A small, helical target poses a chemical problem for a nanobody: its exposed hydrophobic side chains lie among charged and polar ones, so a binder must cover the former without stranding the latter away from water. Here the target is Gp65 from Ormenosvirus, or possibly one domain of it. All structures and outcomes below are computational predictions, and none has been measured.

Target sequence: MISQRAQVQSIDAQIRQLKKAIKHSETIEGANLYKLEEVHFMKRSLRTALETRQQIRQIQNGGFGYNV

Starting nanobody: EVQLVESGGGLVQAGGSLRLSCVASGITIELNFIAWYRQPPGNERDWVATIFNDETKYADSVKGRFTVSRDNAKNTLYLQMNSLEPEDTATYYCWDAFNRIWGQGTLVTVSS

Structure prediction before any mutation:
Amino acid sequence: MISQRAQVQSIDAQIRQLKKAIKHSETIEGANLYKLEEVHFMKRSLRTALETRQQIRQIQNGGFGYNV
Amino acid sequence: EVQLVESGGGLVQAGGSLRLSCVASGITIELNFIAWYRQPPGNERDWVATIFNDETKYADSVKGRFTVSRDNAKNTLYLQMNSLEPEDTATYYCWDAFNRIWGQGTLVTVSS
């Protein structure tokens, strides 16, 4: 139903928002807003989103597996 | 504009249960990094639970007693609190980490 281009655009938006929130958590102001546990969850979520985007891009570029 | 409105707080006996709601407008809860925080009287605001992409994480102090759920059709986040203890007494807040928006809070008082 959703195209691979639309999936990449959606995951890109999530990655941007996660990076922005993580960067803010490292400022003095953000350190008062985010607990360490939430920051750890954001960082793990970012790692997962990056891996997912890479998998989607490999499908777009190679079709079946990595042989094209 | 983004708004988060909490409700469902009240007075409850120790061992009891309570369900909080966080209704969002101006954002889609499903697409955001949404958390419950609480602030005990005279103390700092403390993290309770967060949901993102259907994955939920909980503070150790509430694991097994509290459950977060989401109703996407109502754009509402829930916090089911069971086996409540007096130390759970706090104002509970909904927080959107992406937009950096807090709700106004709902007070939960657990009597012994």

Residues are numbered sequentially along each chain, not by an antibody scheme. The site includes the target's helical L18, F41 and M42, polar neighbours such as Q14, E38 and R44, and loop residues Y34 and K35. Swaps always refer to the binder. Each variant is built on, and compared with, the reference: the best design so far, initially the starting nanobody.

## Variant 1: positions 52 and 55

With F52→L + E55→R, predicted binding is much weaker. In the reference's CDR2, F52 lies against the target's Q14, L18, F41 and S45, while E55 touches F41 and forms a salt bridge with target R44. Leucine offers less surface, and arginine replaces attraction with likely repulsion. The variant has no reliable pose, so both explanations are inferences.

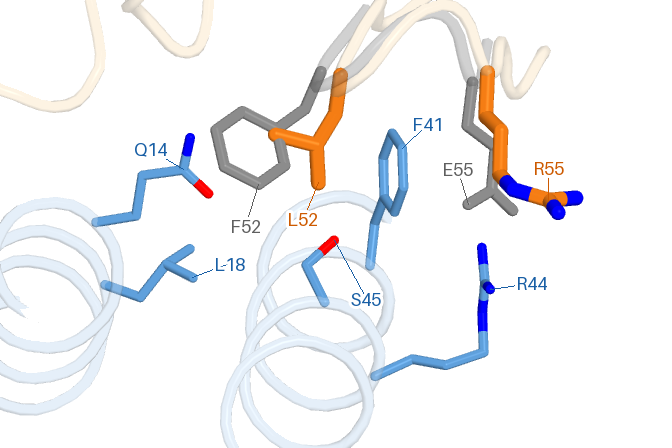
F52→L + E55→R overlaid on the reference pose near target L18, F41 and R44, with old side chains gray, new ones orange and target residues blue. These views use one predicted model apiece and draw its polar contacts as dashes; the description keeps to bonds found in a majority of the models.

## Variant 2: positions 33, 97 and 98

F33→Y + A97→R + F98→S is predicted to be strongly deleterious, and no binding mode is placed with confidence. Binder F33, in CDR1, ordinarily meets target L18, E38, F41 and M42, where an added hydroxyl may fit poorly. In CDR3, arginine could disturb A97's backbone hydrogen bond to target Y34, and serine removes the ring covering target Q17 and L18.

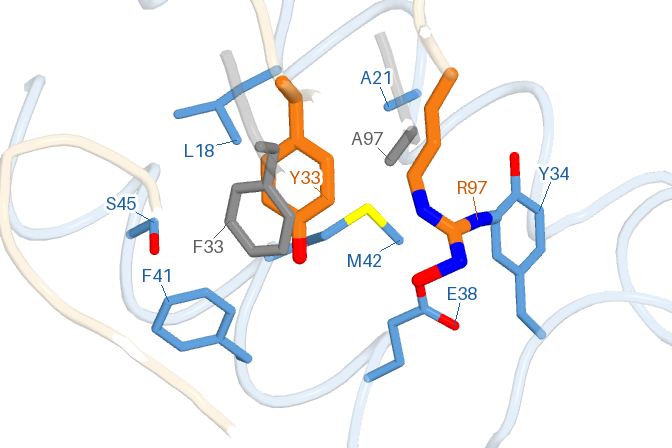
F33→Y + A97→R, with target residues including L18, Y34, E38 and M42.

## Variant 3: positions 33, 35 and 52

F33→M + A35→L + F52→Y outperforms the reference in silico by a wide margin and replaces it. Binder M33 keeps target F41 and M42 but gives up L18 and E38. In the same loop, L35 reaches target Y34, whereas alanine only grazed E38. Binder Y52 preserves the ring's packing on target L18, F41 and S45 and adds a hydrogen bond to Q14.

Nearby contacts rearrange. The binder's framework Y37 loses its packing on target K35 and its hydrogen bond to E38, and now rests on target L33 and bonds to its backbone. A hydrogen bond to target Y34 comes from binder W95 instead of A97's backbone. Better filling and polar pairing plausibly both help, but no swap can be credited alone.

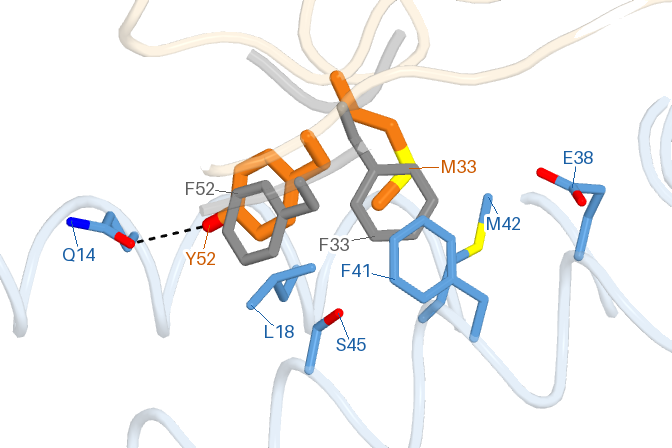
F52→Y + F33→M among target Q14, L18, F41 and M42.

## Variant 4: positions 35 and 98

L35→I + F98→M underperforms badly in silico. In the reference, binder L35 contacts target Y34, while F98 covers target Q17, L18 and A21 and makes a backbone hydrogen bond to K20. Both swaps stay hydrophobic, yet no dependable pose emerges. Shape may matter, since isoleucine branches nearer the backbone and methionine lacks a flat ring.

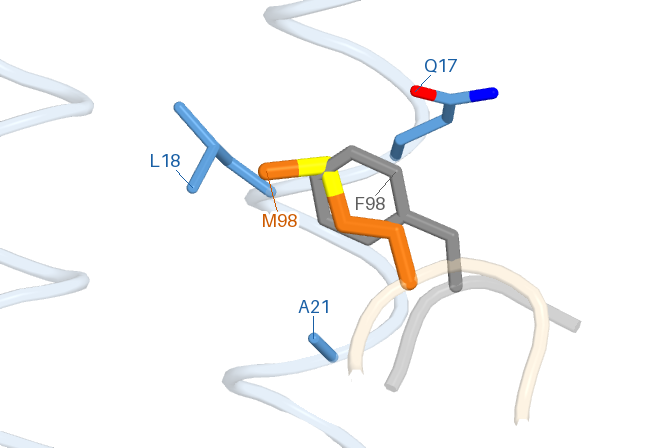
F98→M beside target Q17, L18 and A21.

## Variant 5: positions 35, 52 and 98

Predicted binding falls sharply with L35→F + Y52→S + F98→Y, and the pose is uncertain. Serine keeps a hydroxyl but is probably too short to reproduce Y52's bond to target Q14 or its packing on L18 and F41. The other swaps add bulk beside target Y34 and polarity near A21.

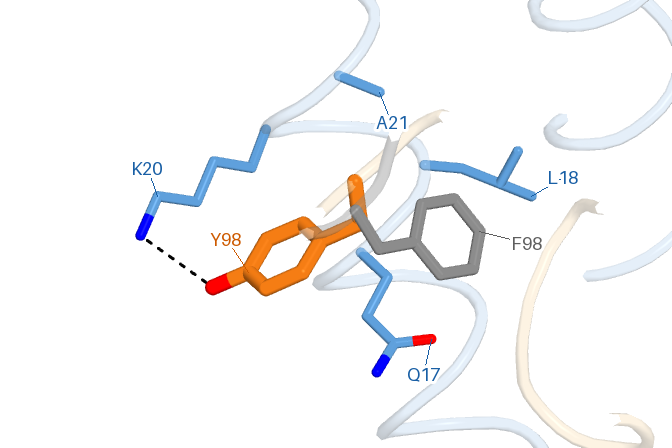
F98→Y with target Q17, L18, K20 and A21.

## Variant 6: positions 53 and 98

For N53→A + F98→V, the prediction is strongly deleterious, with no trustworthy pose. Alanine cannot make the hydrogen bond that N53, in CDR2, offers target Q14. Valine probably covers less of target Q17, L18 and A21 than phenylalanine does.

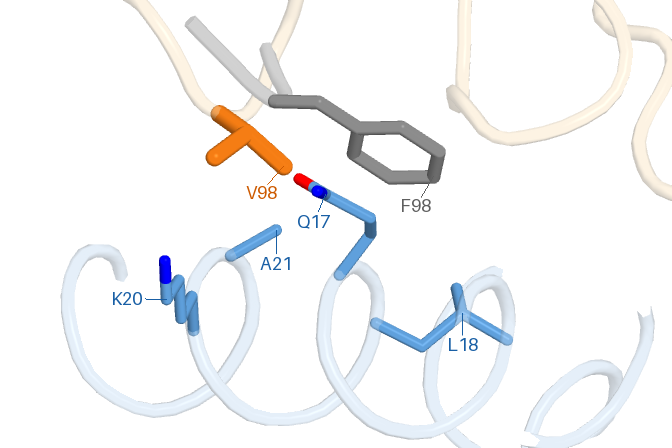
F98→V facing target Q17, L18, K20 and A21.

## Variant 7: positions 32 and 34

Predicted binding is stronger with N32→Q + I34→M, and this variant becomes the reference. Neither CDR1 position touches the target consistently before or after, so contacts do not explain the gain. The swaps flank binder M33 and might influence how the loop presents it and L35.

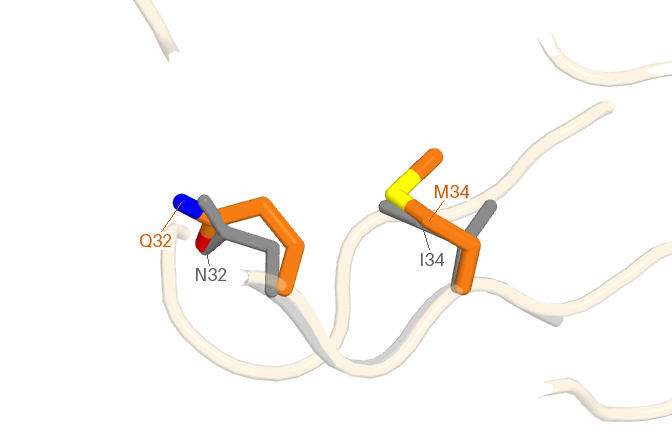
N32→Q + I34→M, with no target residue close enough to be drawn.

## Variant 8: positions 52 and 98

Y52→H + F98→W is far weaker in predicted binding and lacks a settled pose. Both positions remain aromatic, but histidine is smaller and more polar than the tyrosine spanning target Q14, L18 and F41. Tryptophan may be too broad for F98's place against target Q17, L18 and A21.

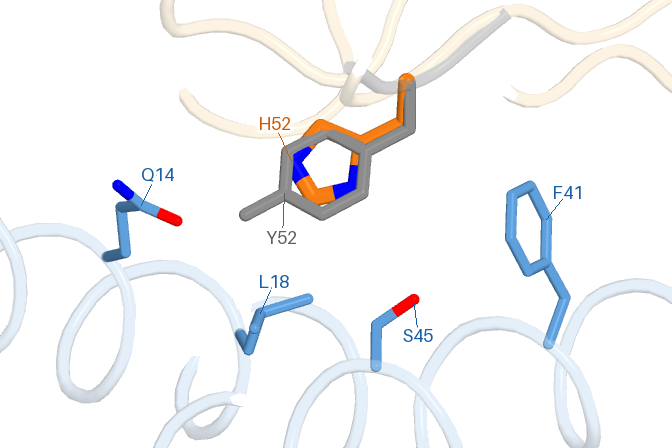
Y52→H superimposed on the reference pose near target Q14, L18, F41 and S45.

## Variant 9: positions 35 and 98

L35→F + F98→L substantially underperforms in silico, leaving the binder's placement unresolved. The swaps exchange two side chains and conserve overall composition. A ring may crowd the space beside target Y34, while leucine may underfill the surface over target Q17, L18 and A21.

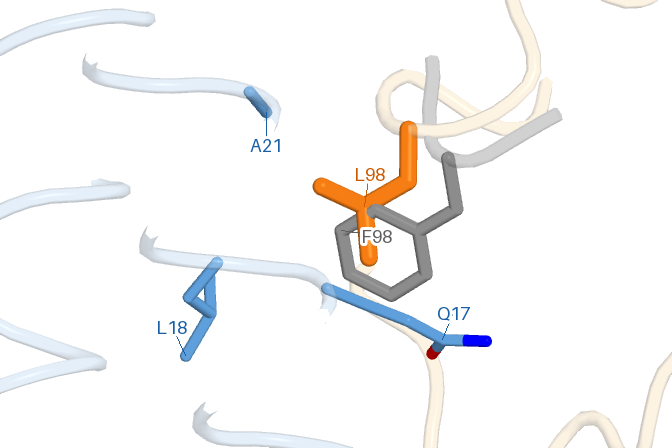
F98→L next to target Q17, L18 and A21.

## Variant 10: positions 35, 52 and 55

L35→A + Y52→F + E55→D makes predicted binding much weaker. Here the modelled pose can still be read. Binder A35 loses target Y34 and only brushes E38, while F52 keeps the ring's packing but loses the hydrogen bond to target Q14. Binder D55 retains both the contact with target F41 and the salt bridge to R44.

Binder Y37 leaves target L33 and regains its earlier contacts with K35 and E38, and framework W47 loses its packing on target E38. Since two swaps restore starting residues and the salt bridge survives, the result suggests that L35, Y52 or both matter, although the shorter aspartate may share the cost.

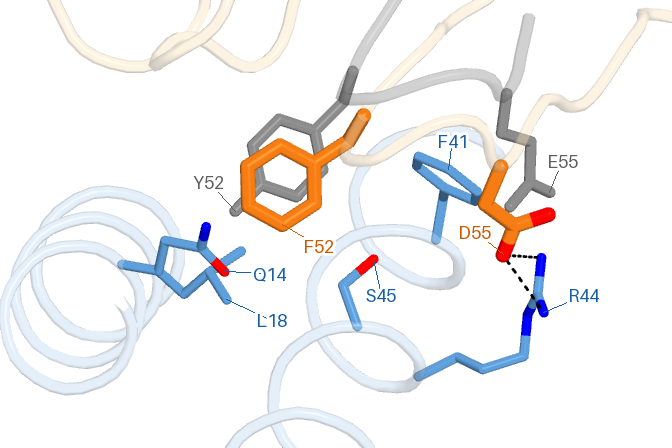
Y52→F + E55→D with target Q14, L18, F41, R44 and S45.

## Variant 11: positions 52 and 98

Y52→L + F98→W is predicted to be highly deleterious, and the complex is poorly defined. Leucine has neither the hydroxyl that bonds to target Q14 nor the ring that lies against F41. Tryptophan again enlarges the side chain at target Q17, L18 and A21, so the causes cannot be separated.

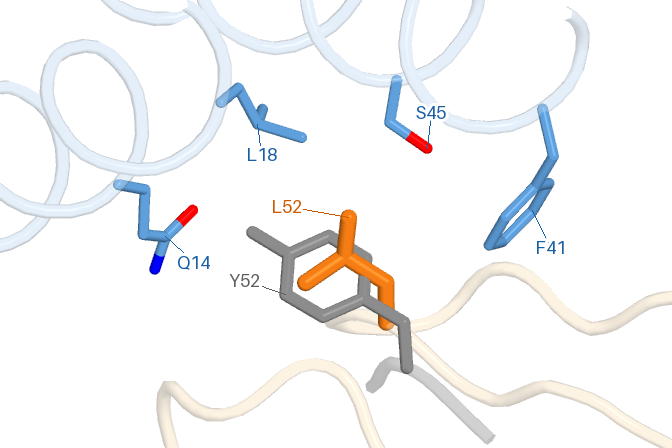
Y52→L near target Q14, L18, F41 and S45.

## Variant 12: positions 55, 97 and 98

With E55→R + A97→S + F98→P, predicted binding drops steeply and no clear pose remains. The charge reversal forfeits the salt bridge to target R44. Serine makes A97's contact with target Y34 more polar, and proline removes the ring over target L18 while constraining the CDR3 backbone.

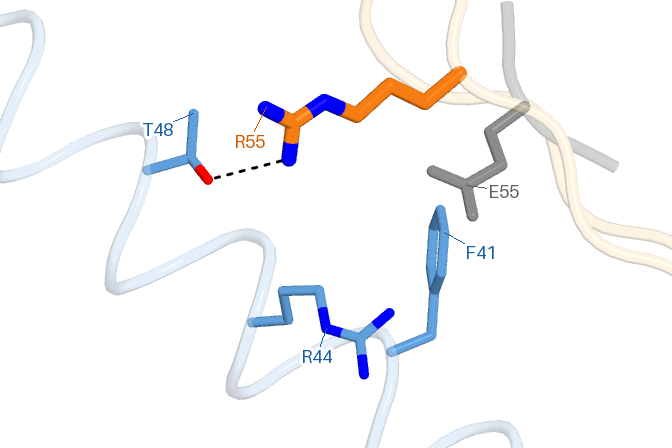
E55→R beside target F41, R44 and T48.

## Variant 13: positions 55 and 97

E55→Y + A97→S underperforms heavily in silico, without a credible pose. Tyrosine could in principle pack on target F41, but it cannot supply glutamate's negative charge to R44. That loss is a plausible cause, as is replacing the small nonpolar contact at target Y34 with serine.

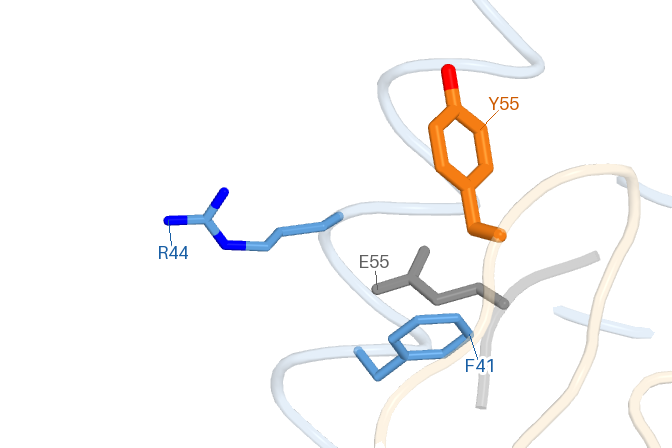
E55→Y with target F41 and R44.

## Variant 14: positions 50 and 53

Predicted binding is far weaker for T50→N + N53→I, whose pose is unreliable. Binder T50, in CDR2, hydrogen-bonds to target E38 and packs against E38 and F41, a dual role that asparagine may not reproduce. Binder N53 only skims target Q14 in this reference, so any cost of isoleucine may be indirect.

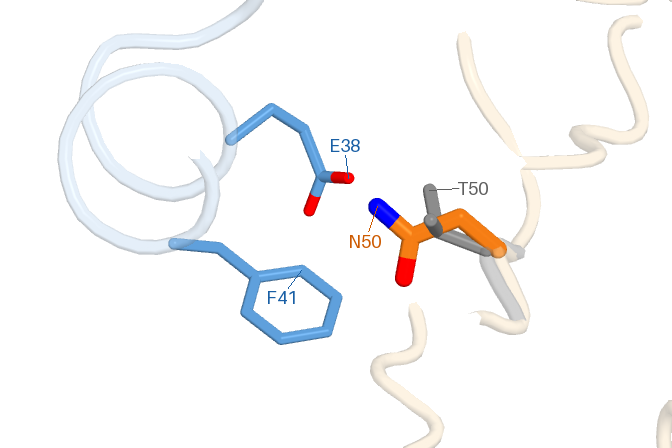
T50→N laid over the reference pose at target E38 and F41.

## Variant 15: positions 52, 98 and 100

The combination Y52→M + F98→Y + R100→F is predicted to be strongly deleterious, with no firm docking. Methionine cannot reproduce Y52's hydroxyl bond to target Q14, and tyrosine brings a polar group toward target L18 and A21. Binder R100, in CDR3, leans on target H24, and phenylalanine changes both the shape and charge offered there.

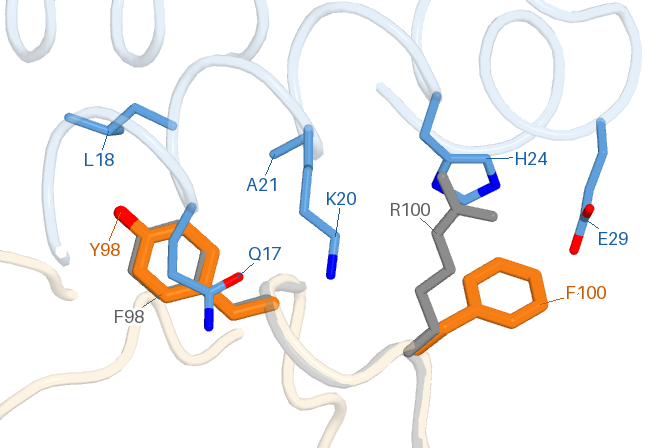
F98→Y + R100→F overlaid on the reference pose near target L18, A21, H24 and E29.

## Variant 16: positions 35, 50 and 57

L35→Y + T50→E + K57→L greatly underperforms in silico, and its orientation is in doubt. Binder K57 touches target F41 but sits near the like-charged R44, so leucine could relieve a repulsion. Any such benefit may be outweighed by placing glutamate beside target E38, or a bulky ring beside target Y34.

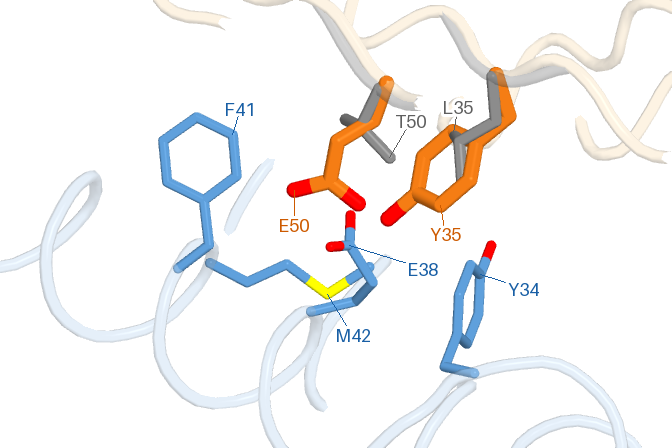
T50→E + L35→Y superimposed on the reference pose with target Y34, E38, F41 and M42.

## Variant 17: positions 52, 97 and 98

Y52→R + A97→L + F98→Y gives much weaker predicted binding and no convincing pose. Arginine puts a charge where tyrosine covered target L18 and F41. Leucine may overfill alanine's space at target Y34, and the hydroxyl at binder position 98 may suit the patch around target A21 poorly.

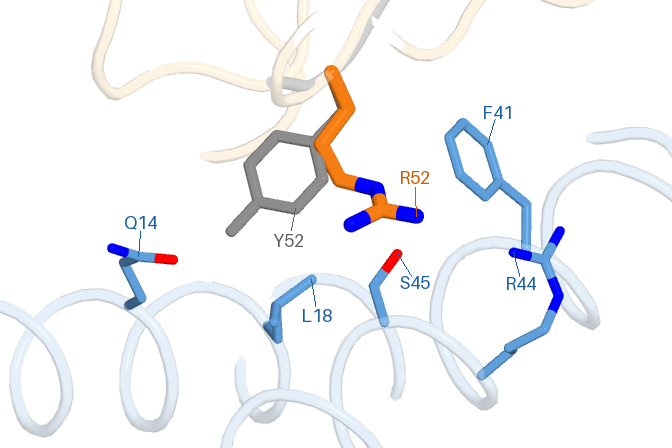
Y52→R laid over the reference pose near target Q14, L18, F41 and R44.

## What the predictions favor

The best design is variant 7, which carries N32→Q + F33→M + I34→M + A35→L + F52→Y. Its modelled interface is confident, and its predicted binding is much stronger than that of the starting nanobody.

Final nanobody: EVQLVESGGGLVQAGGSLRLSCVASGITIELQMMLWYRQPPGNERDWVATIYNDETKYADSVKGRFTVSRDNAKNTLYLQMNSLEPEDTATYYCWDAFNRIWGQGTLVTVSS

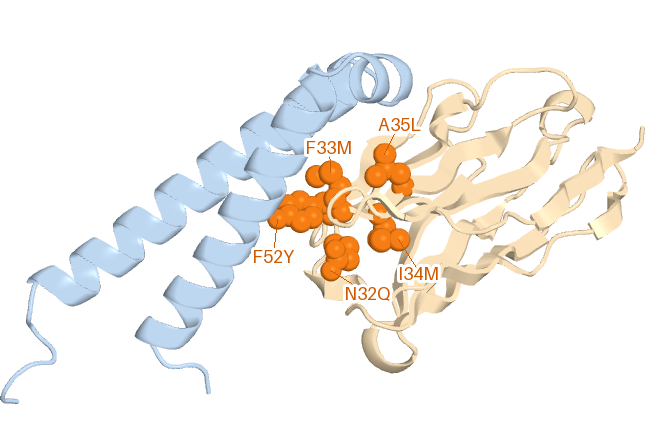
The final complex, with the target pale blue, the binder pale orange and side chains that differ from the start as orange spheres.

Every variant changes several residues, so these preferences are inferences from combinations. Over the target's helices, the predictions favor rings of a particular size: tyrosine at binder position 52, covering L18 and F41 while bonding to Q14, and phenylalanine at 98, covering Q17, L18 and A21. They also favor a small hydrogen-bonding threonine at 50 for target E38, an acidic residue at 55 for target R44, and methionine at 33 against target M42.

Around the target's loop, the favored arrangement sets binder L35 and the small A97 against Y34, with W95 hydrogen-bonding to it. Binder Y37, W95 and W102 gather on target L33, W47 covers target K35, E37 and E38, and R100 rests on target H24. Binder Q32 and M34 are favored as a pair despite making no steady contact.

The predictions discourage combinations that replace F98, remove the ring at binder position 52, or change the size or branching of binder L35. They likewise disfavor a new positive charge facing target R44 or a negative one facing target E38. Hydrophobicity alone appears insufficient at this site, which favors closely fitted side chains with polar groups placed where the target can pair with them.